# Side-chain changes in an antibody Fv against an Aureivirga heavy-metal-associated domain-containing protein

Target sequence, possibly one domain of the Aureivirga protein: MKIQYFFILIFASLFFSCQSKETKPKETIKTEKQQTGIVQKTYKLDQFKQSCCIKIVDYSLKKIDGLEKIEADVKNQTLSVWYDSSKCDEAKIQEAINKTPYKIVK

Starting Fv: VH: EVKLHQSGAELVNPGASVKISCKAPGYLSRWTFIEWVKQRPGHGLEWIGEIWTDNGKTNYNEKFKDKATFTADTSSNTAYMQLSSLTSDDSAVYYCAKDNMRYWGQGTTVTVSS VL: DIELTQSPSSMYASLGERVTITCKASQDVFIYLNWFQQKPGKSPKTLIYHSDNLEDGVPSRFSGSGSGQDYSLIISSLEFEDMGIYYCLQIYGDPLTFGGGTKLELK

In silico complex, binder last:
């Protein structure tokens, strides 16, 4: 089940064809690195130790369009999220998490 | 507007078990967890615990961990609570709720005959 | 466990009156406190979630406020349909716990 959410090819690194045509020239700056589909990110959250913490973070996140799934591991204090990068970005997700008591640890 | 649908009232003998169902609407099934609540006259409301219907993970109030057992059927968006070894203290209205108790079922009355 | 103390336990109020019901938590619940109404023989109906968010379909005369340990439910102008029992619920800590209720009756 979870593996189907790993379209991260984000790597650092695809081809930067910045100067050629195949590009979509004008489009945007892109790059090359097109990220389409579902992106996964994992955060460590401070004090994220109980089931109630999961529900609080879940509630803050559920109104974000494009967020498909979350998975919590309170034993390790981590939260994984899967989102459609065409509908929302990571900054919106991080903002919603950081509005809860369970702040993202850097 | 959004309603959870619970199974009907139960009249049961002491020492028996009962299983209550709670069906959630399909459009609320994403990140679904179902919470269970007991209400007795004169005793207020008590949180029994919860189950995540997608993966079956449970969390029980310690007071109820030997009384209640939660299961779920993800294909039908239905959660279940089984109450075991029933006594007169288990006579109550039982609610399921969703989304941190923002949406409630209609309640299921369990009566344990004496 | 986090205890919630509601005040008053019961009250009488007149139509059109402003009603305030309070809920004090035994520790900080960080705005994770809900209010719901229950009429006799009926299931609970959530009014306010996370201290001050009005649930869809709930009349705008209902509002909530508070943070930390001190929370309030306010009915700006009481209507006949508002009679019933009001409960607070904290969803910050396990086990989830409820206030003892406030019975609101017409004067």

The site spans a helical stretch of the target from S51 to K62, a strand from E68 to A72, and loop residues including Q50, L67, P101 and Y102. Binder residues are marked HC (heavy chain) or LC (light chain), and unmarked residues belong to the target. Numbering is sequential along each chain. All structures and outcomes here are computed predictions, plausible but untested by experiment.

Each step is built on, and compared with, the best design so far, called the reference.

## 1. HC N100K and LC G93N

HC N100 in CDR-H3 only grazes K55 and Y59, as LC G93 in CDR-L3 does C52. The variant ranks worse and cannot be placed reliably on the target. A lysine near K55 and K62 may be repelled.

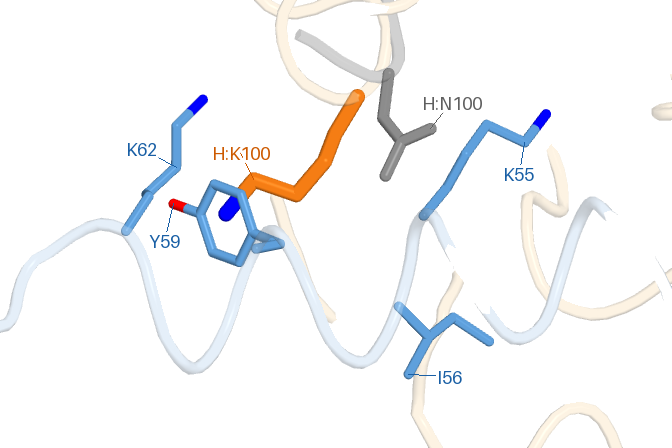
HC N100K overlaid on the earlier pose, with the old side chain gray, the new one orange, and target K55, I56, Y59 and K62 blue. The close-ups each come from a single predicted structure, whose polar contacts are dashed; the text follows the consensus of the predictions, so the two can differ.

## 2. HC L28D and HC E50D

HC L28 in CDR-H1 has no lasting target contact, while HC E50 in CDR-H2 hydrogen-bonds to S51 and forms a salt bridge with K55. The pair ranks far better and becomes the reference. HC D50 keeps both interactions, and HC D28 stays out of contact. Packing shifts nearby, with HC F33 gaining D58 and HC E35 settling against K55. The shorter acid may allow a closer fit, though either change could be responsible.

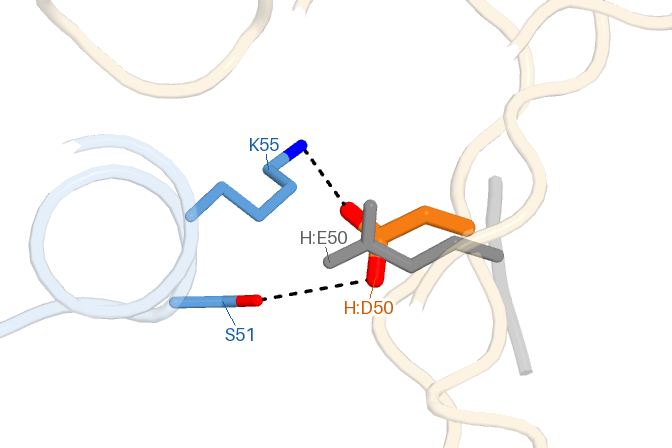
HC E50D with target S51 and K55.

## 3. HC D28S and HC N59L

HC D28 has no steady partner, and HC N59 in CDR-H2 rests against S51. These changes are expected to hurt greatly. HC L59 still meets S51, but the packing gained in step 2 disappears. Leucine may be a poor match for this polar spot.

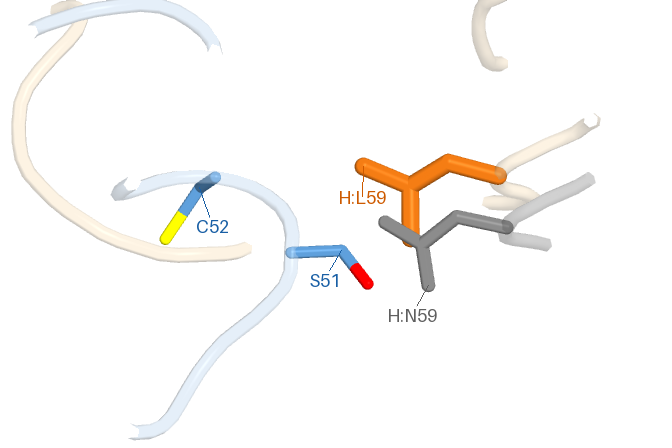
HC N59L with target S51 and C52.

## 4. HC D28L and HC R102Q

This step restores the original leucine at the noncontacting HC 28 and replaces HC R102 in CDR-H3, which lies against Y59 and hydrogen-bonds to it. The result ranks worse. HC Q102 holds no steady contact, so losing the grip on Y59 is a plausible cause.

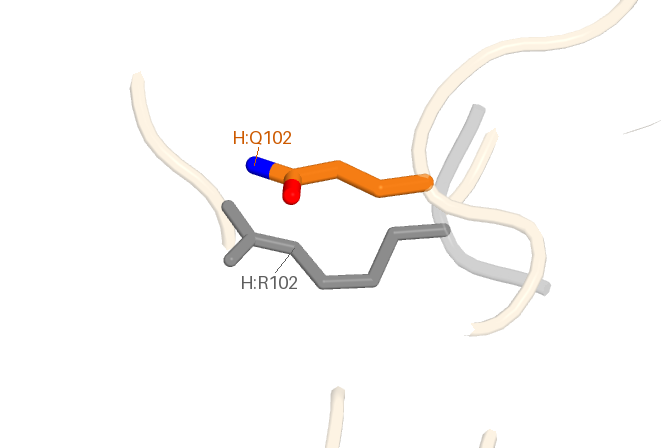
HC R102Q, with the old binder overlaid on the new pose and no target residue near enough to draw.

## 5. LC F30M and LC G93D

LC F30 in CDR-L1 sits against P101, and LC G93 brushes C52. The combination is expected to help and is carried forward. LC M30 retains P101, LC D93 lightly touches Q50 and C52, and HC K57 gains a hydrogen bond to the A72 backbone. The local contacts do little to explain the gain.

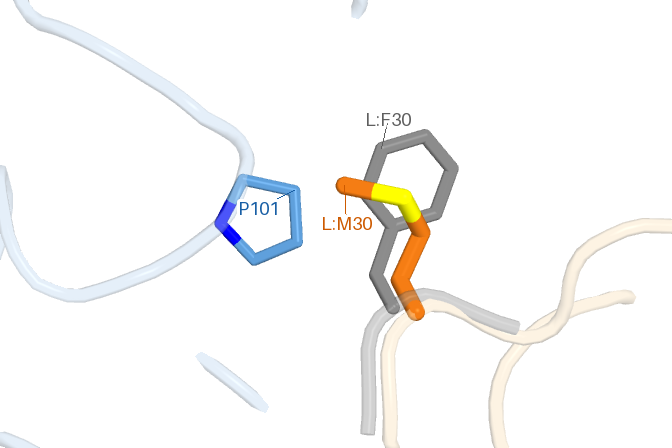
LC F30M with target P101.

## 6. LC Y92D and LC D94E

In CDR-L3, LC Y92 contacts P101, while LC D94 touches Q50 and hydrogen-bonds to the backbone of S51 and C52. The variant ranks far worse. LC D92 loses P101, and LC E94 keeps only the C52 hydrogen bond. Aromatic rings pack well against proline, so the missing tyrosine probably contributes.

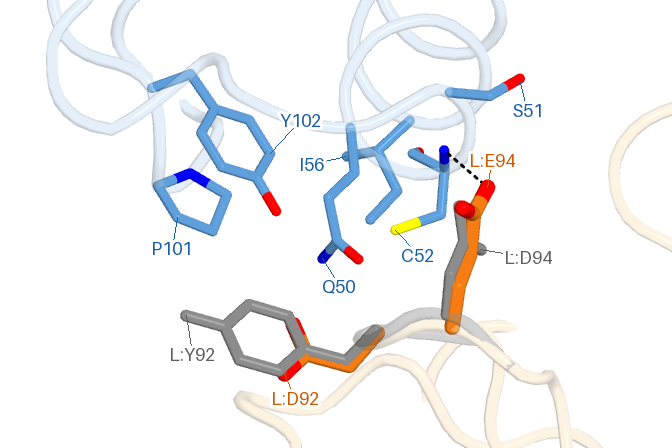
LC Y92D and LC D94E with target Q50, S51, C52, P101 and Y102.

## 7. HC D54G and HC N100Q

HC D54 in CDR-H2 makes no persistent contact, and HC N100 now leans on Y59. Ranking better, this variant becomes the reference. HC Q100 reaches I56 as well as Y59, HC R30 gains a salt bridge and backbone hydrogen bond with E68, and HC W52 loses E71 and A72. Glutamine's extra length may help, or HC G54, though still out of contact, may relax its loop.

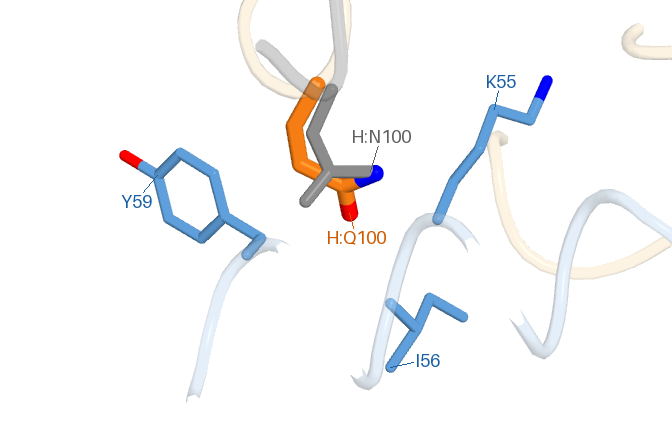
HC N100Q with target K55, I56 and Y59.

## 8. LC H50L and LC I91M

LC H50 in CDR-L2 lies against Y59, and LC I91 in CDR-L3 skims C52 and I56. Together the changes are expected to hurt. LC L50 hardly reaches Y59, LC M91 adds no contact, and the E68 salt bridge is lost. A flat ring may suit Y59 better than branched leucine does.

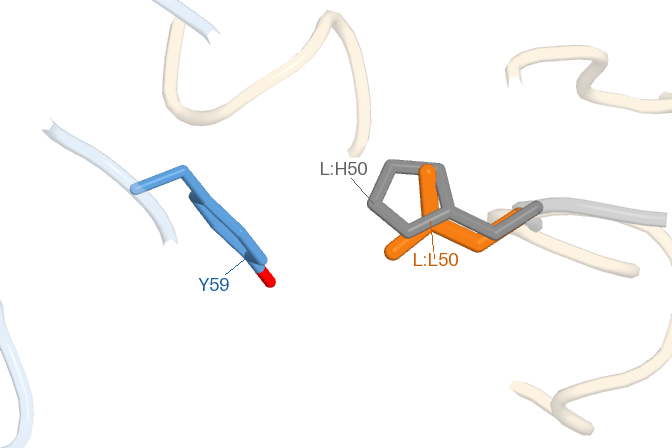
LC H50L with target Y59.

## 9. HC W31F and HC Q100L

HC W31 in CDR-H1 covers K62, L67, K69 and I70, while HC Q100 spans I56 and Y59. The ranking is essentially unchanged, and the reference stays. Both replacements keep those partners, with HC F31 adding E68 and HC L100 adding K55. Both positions seem to tolerate similar side chains, although opposing effects could cancel.

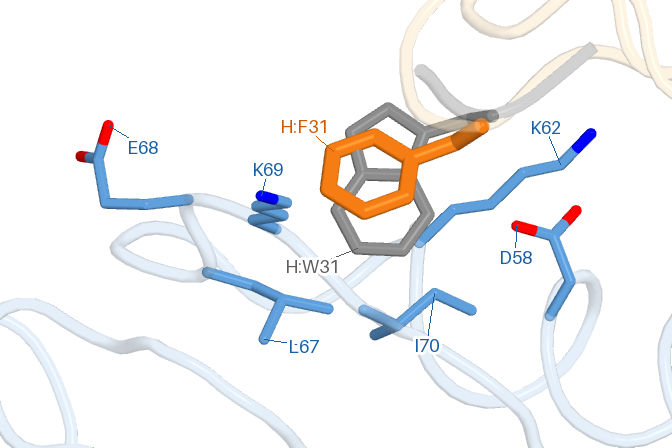
HC W31F with target D58, K62 and L67 through I70.

## 10. LC Y92H and LC D94E

LC Y92 rests on P101, and LC D94 hydrogen-bonds to the C52 backbone. This pairing ranks worse. LC E94 extends its hydrogen bonding to Q50 and S51, but LC H92 gives up P101. The added polar contacts apparently fail to compensate for that packing.

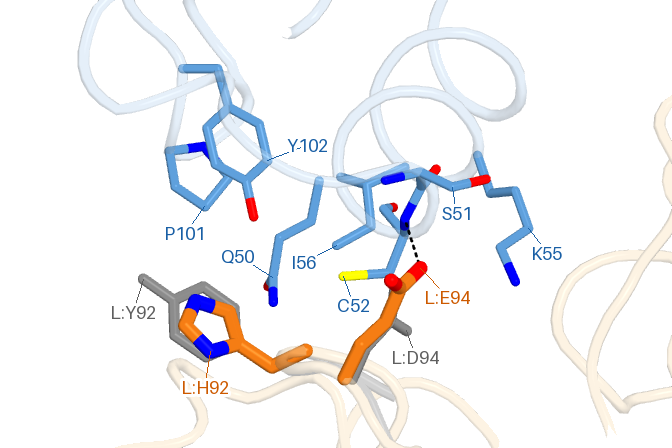
LC Y92H and LC D94E with target Q50, S51, C52, I56, P101 and Y102.

## 11. LC Y32W and LC Y92F

Both tyrosines contact P101, and LC Y32 in CDR-L1 also meets I56. Replacing them is expected to hurt. LC W32 keeps only I56, LC F92 merely grazes P101, and CDR-H3 loses contacts with I56 and Y59. Aromatic character alone seems insufficient, so ring size or the hydroxyls may matter.

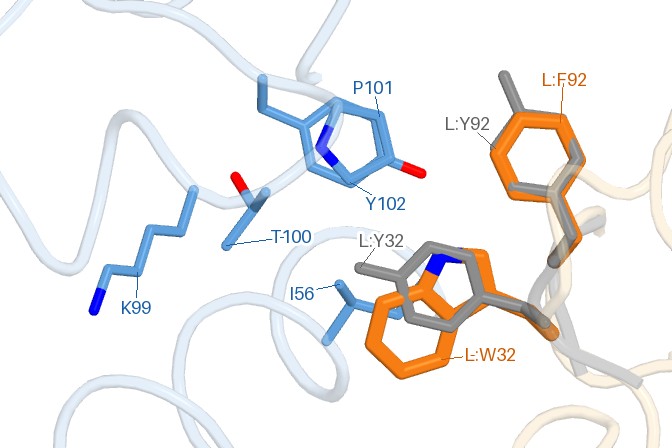
LC Y32W and LC Y92F with target I56 and K99 through Y102.

## 12. HC R102Y and LC D94S

HC R102 hydrogen-bonds to Y59, and LC D94 to the C52 backbone. The design ranks far worse. Both bonds vanish, as does the E68 salt bridge. Serine is probably too short to replace the acid, and tyrosine may not reproduce arginine's flexible reach.

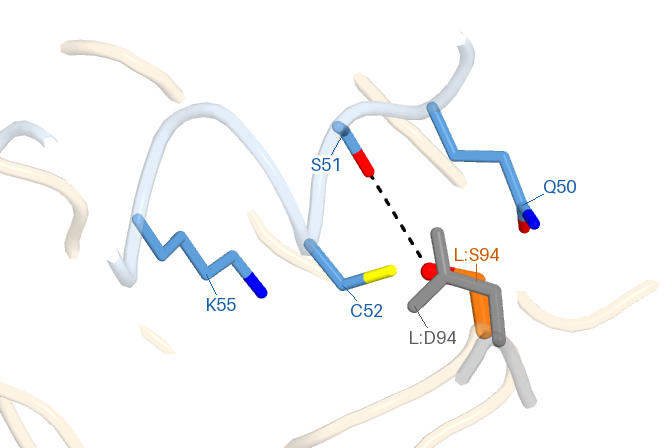
LC D94S with target Q50, S51, C52 and K55.

## 13. HC F33L and HC Q100F

HC F33 in CDR-H1 lies across I54, K55 and D58, and HC Q100 meets I56 and Y59. The changes are expected to hurt badly. No dependable pose emerges, so contacts offer no explanation. Leucine might underfill one space while phenylalanine crowds the other.

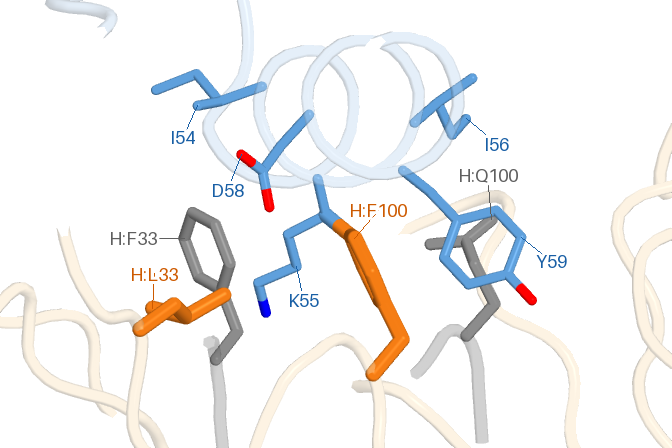
HC F33L and HC Q100F with target I54, K55, I56, D58 and Y59.

## 14. HC W52M and LC Y32I

HC W52 in CDR-H2 bridges I54 and I70, while LC Y32 bridges I56 and P101. The variant ranks far worse. LC I32 keeps both partners, but HC M52 disengages, and CDR-H1 loses contacts with K62 and E68. This suggests that the hydrophobic patch favors a broad ring, though the changes are not separated.

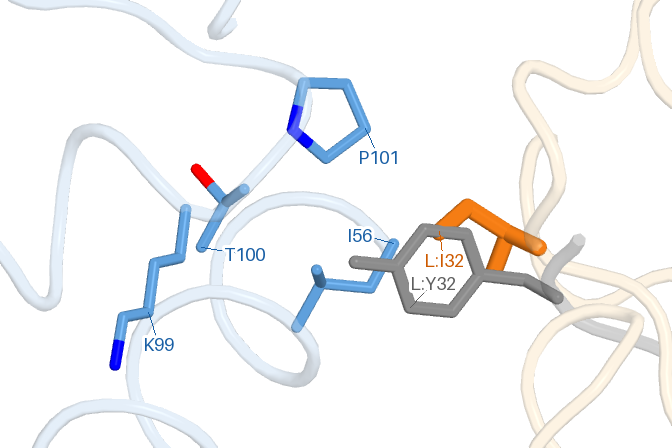
LC Y32I with target I56, K99, T100 and P101.

## 15. HC F33S and LC Y32Q

HC F33 covers I54, K55 and D58, and LC Y32 covers I56 and P101. With both replaced, the design ranks far worse, and its position on the target is uncertain. Smaller polar side chains probably cannot supply the packing surface of the rings.

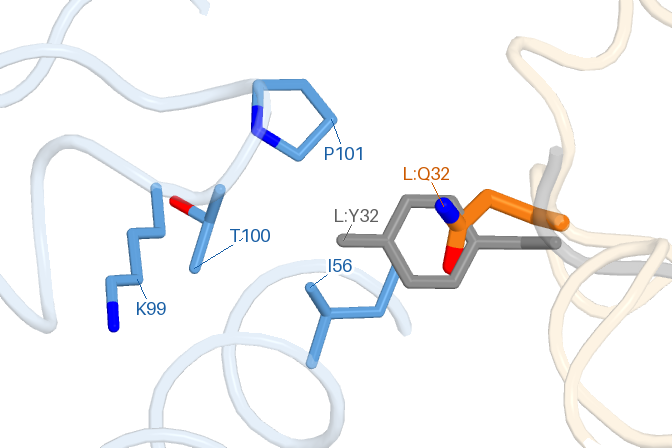
LC Y32Q overlaid on the earlier pose, with target I56, K99, T100 and P101.

## 16. HC E35K and LC L96I

HC E35 in CDR-H1 forms a salt bridge with K55, which LC L96 in CDR-L3 only brushes. This step is expected to hurt severely and yields no trustworthy arrangement of the complex. The likely cause is the charge reversal, which would turn attraction to K55 into repulsion.

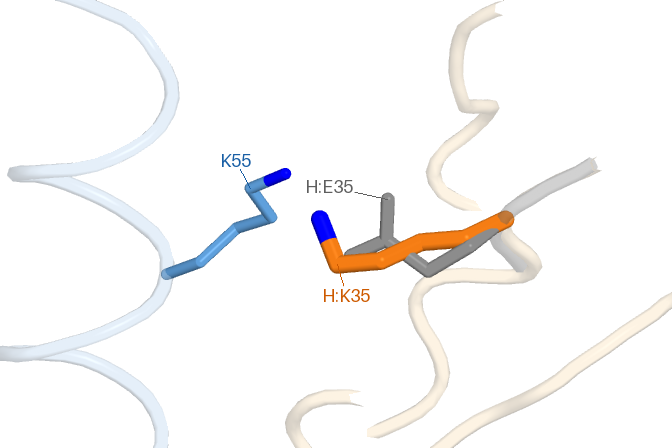
HC E35K overlaid on the earlier pose, with target K55.

## 17. HC R30Q and HC W52I

HC R30 in CDR-H1 holds E68 through a salt bridge and a backbone hydrogen bond, and HC W52 contacts I54 and I70. The pair ranks far worse. HC Q30 moves to K69 and E71, HC I52 loses contact, and HC W31 leaves K62, L67 and K69. Removing both charge and ring may let CDR-H1 slide along the strand.

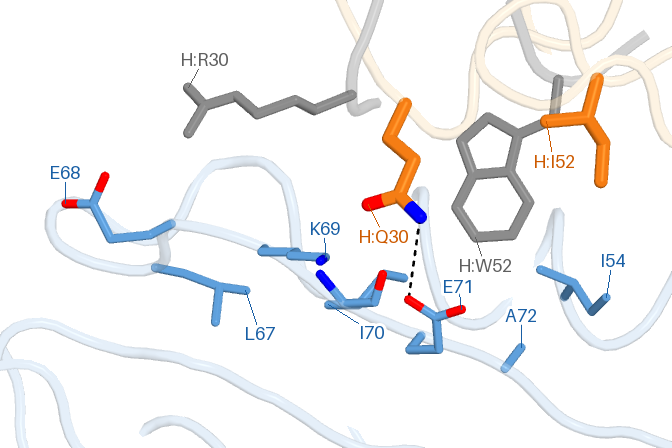
HC R30Q and HC W52I with target I54 and L67 through A72.

## 18. HC D28F and LC Y32K

HC D28 has no stable contact, whereas LC Y32 sits against I56 and P101. This variant ranks far worse, with no reliable pose. Lysine probably suits those nonpolar partners poorly, and losing the acid at HC 28 may also contribute.

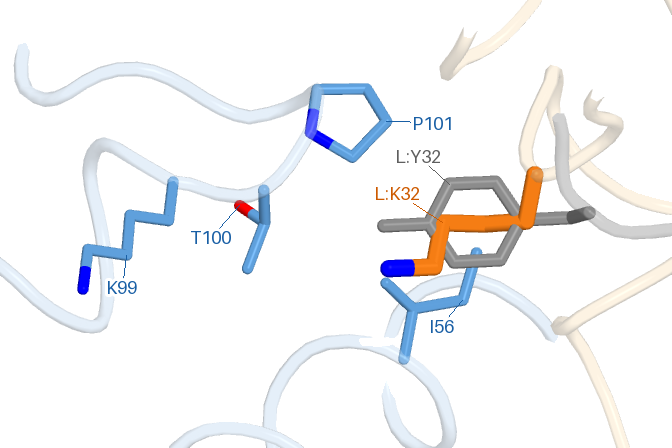
LC Y32K overlaid on the earlier pose, with target I56, K99, T100 and P101.

## Final design and target preferences

The best design comes from step 7 and ranks far better than the start, with a confidently predicted interface. It carries HC L28D, HC E50D, HC D54G, HC N100Q, LC F30M and LC G93D.

Final Fv: VH: EVKLHQSGAELVNPGASVKISCKAPGYDSRWTFIEWVKQRPGHGLEWIGDIWTGNGKTNYNEKFKDKATFTADTSSNTAYMQLSSLTSDDSAVYYCAKDQMRYWGQGTTVTVSS VL: DIELTQSPSSMYASLGERVTITCKASQDVMIYLNWFQQKPGKSPKTLIYHSDNLEDGVPSRFSGSGSGQDYSLIISSLEFEDMGIYYCLQIYDDPLTFGGGTKLELK

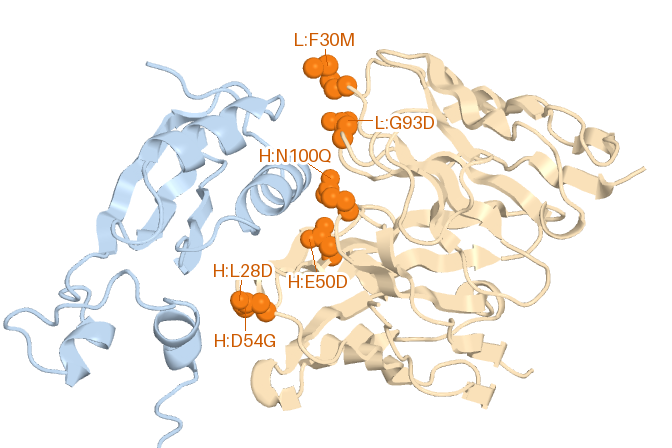
The final complex, with the target pale blue, the binder pale orange, and side chains that differ from the start as orange spheres.

Because every step pairs two changes, preferences at single positions are inferences. The predictions favor complementary charges: HC E35 and HC D50 around K55, HC D99 opposite K62, and HC R30 opposite E68. They also favor hydrogen bonds from HC N59 to S51, HC R102 to Y59, and LC D94 to the C52 backbone.

Rings carry much of the modelled packing. HC F33 lies on the helix, HC W52 joins I54 and I70, LC H50 meets Y59, and tyrosines at LC 32 and LC 92 hold P101, alongside LC M30. HC 31 appears to accept tryptophan or phenylalanine, and HC 100 a medium-sized neutral residue such as glutamine or leucine. Aspartate at HC 28 accompanies the better designs, although no direct contact explains why.

The predictions disfavor lysine near K55 or at LC 32, phenylalanine at HC 100, nonaromatic replacements for HC F33 and HC W52, and even conservative swaps of the tyrosine pair at P101.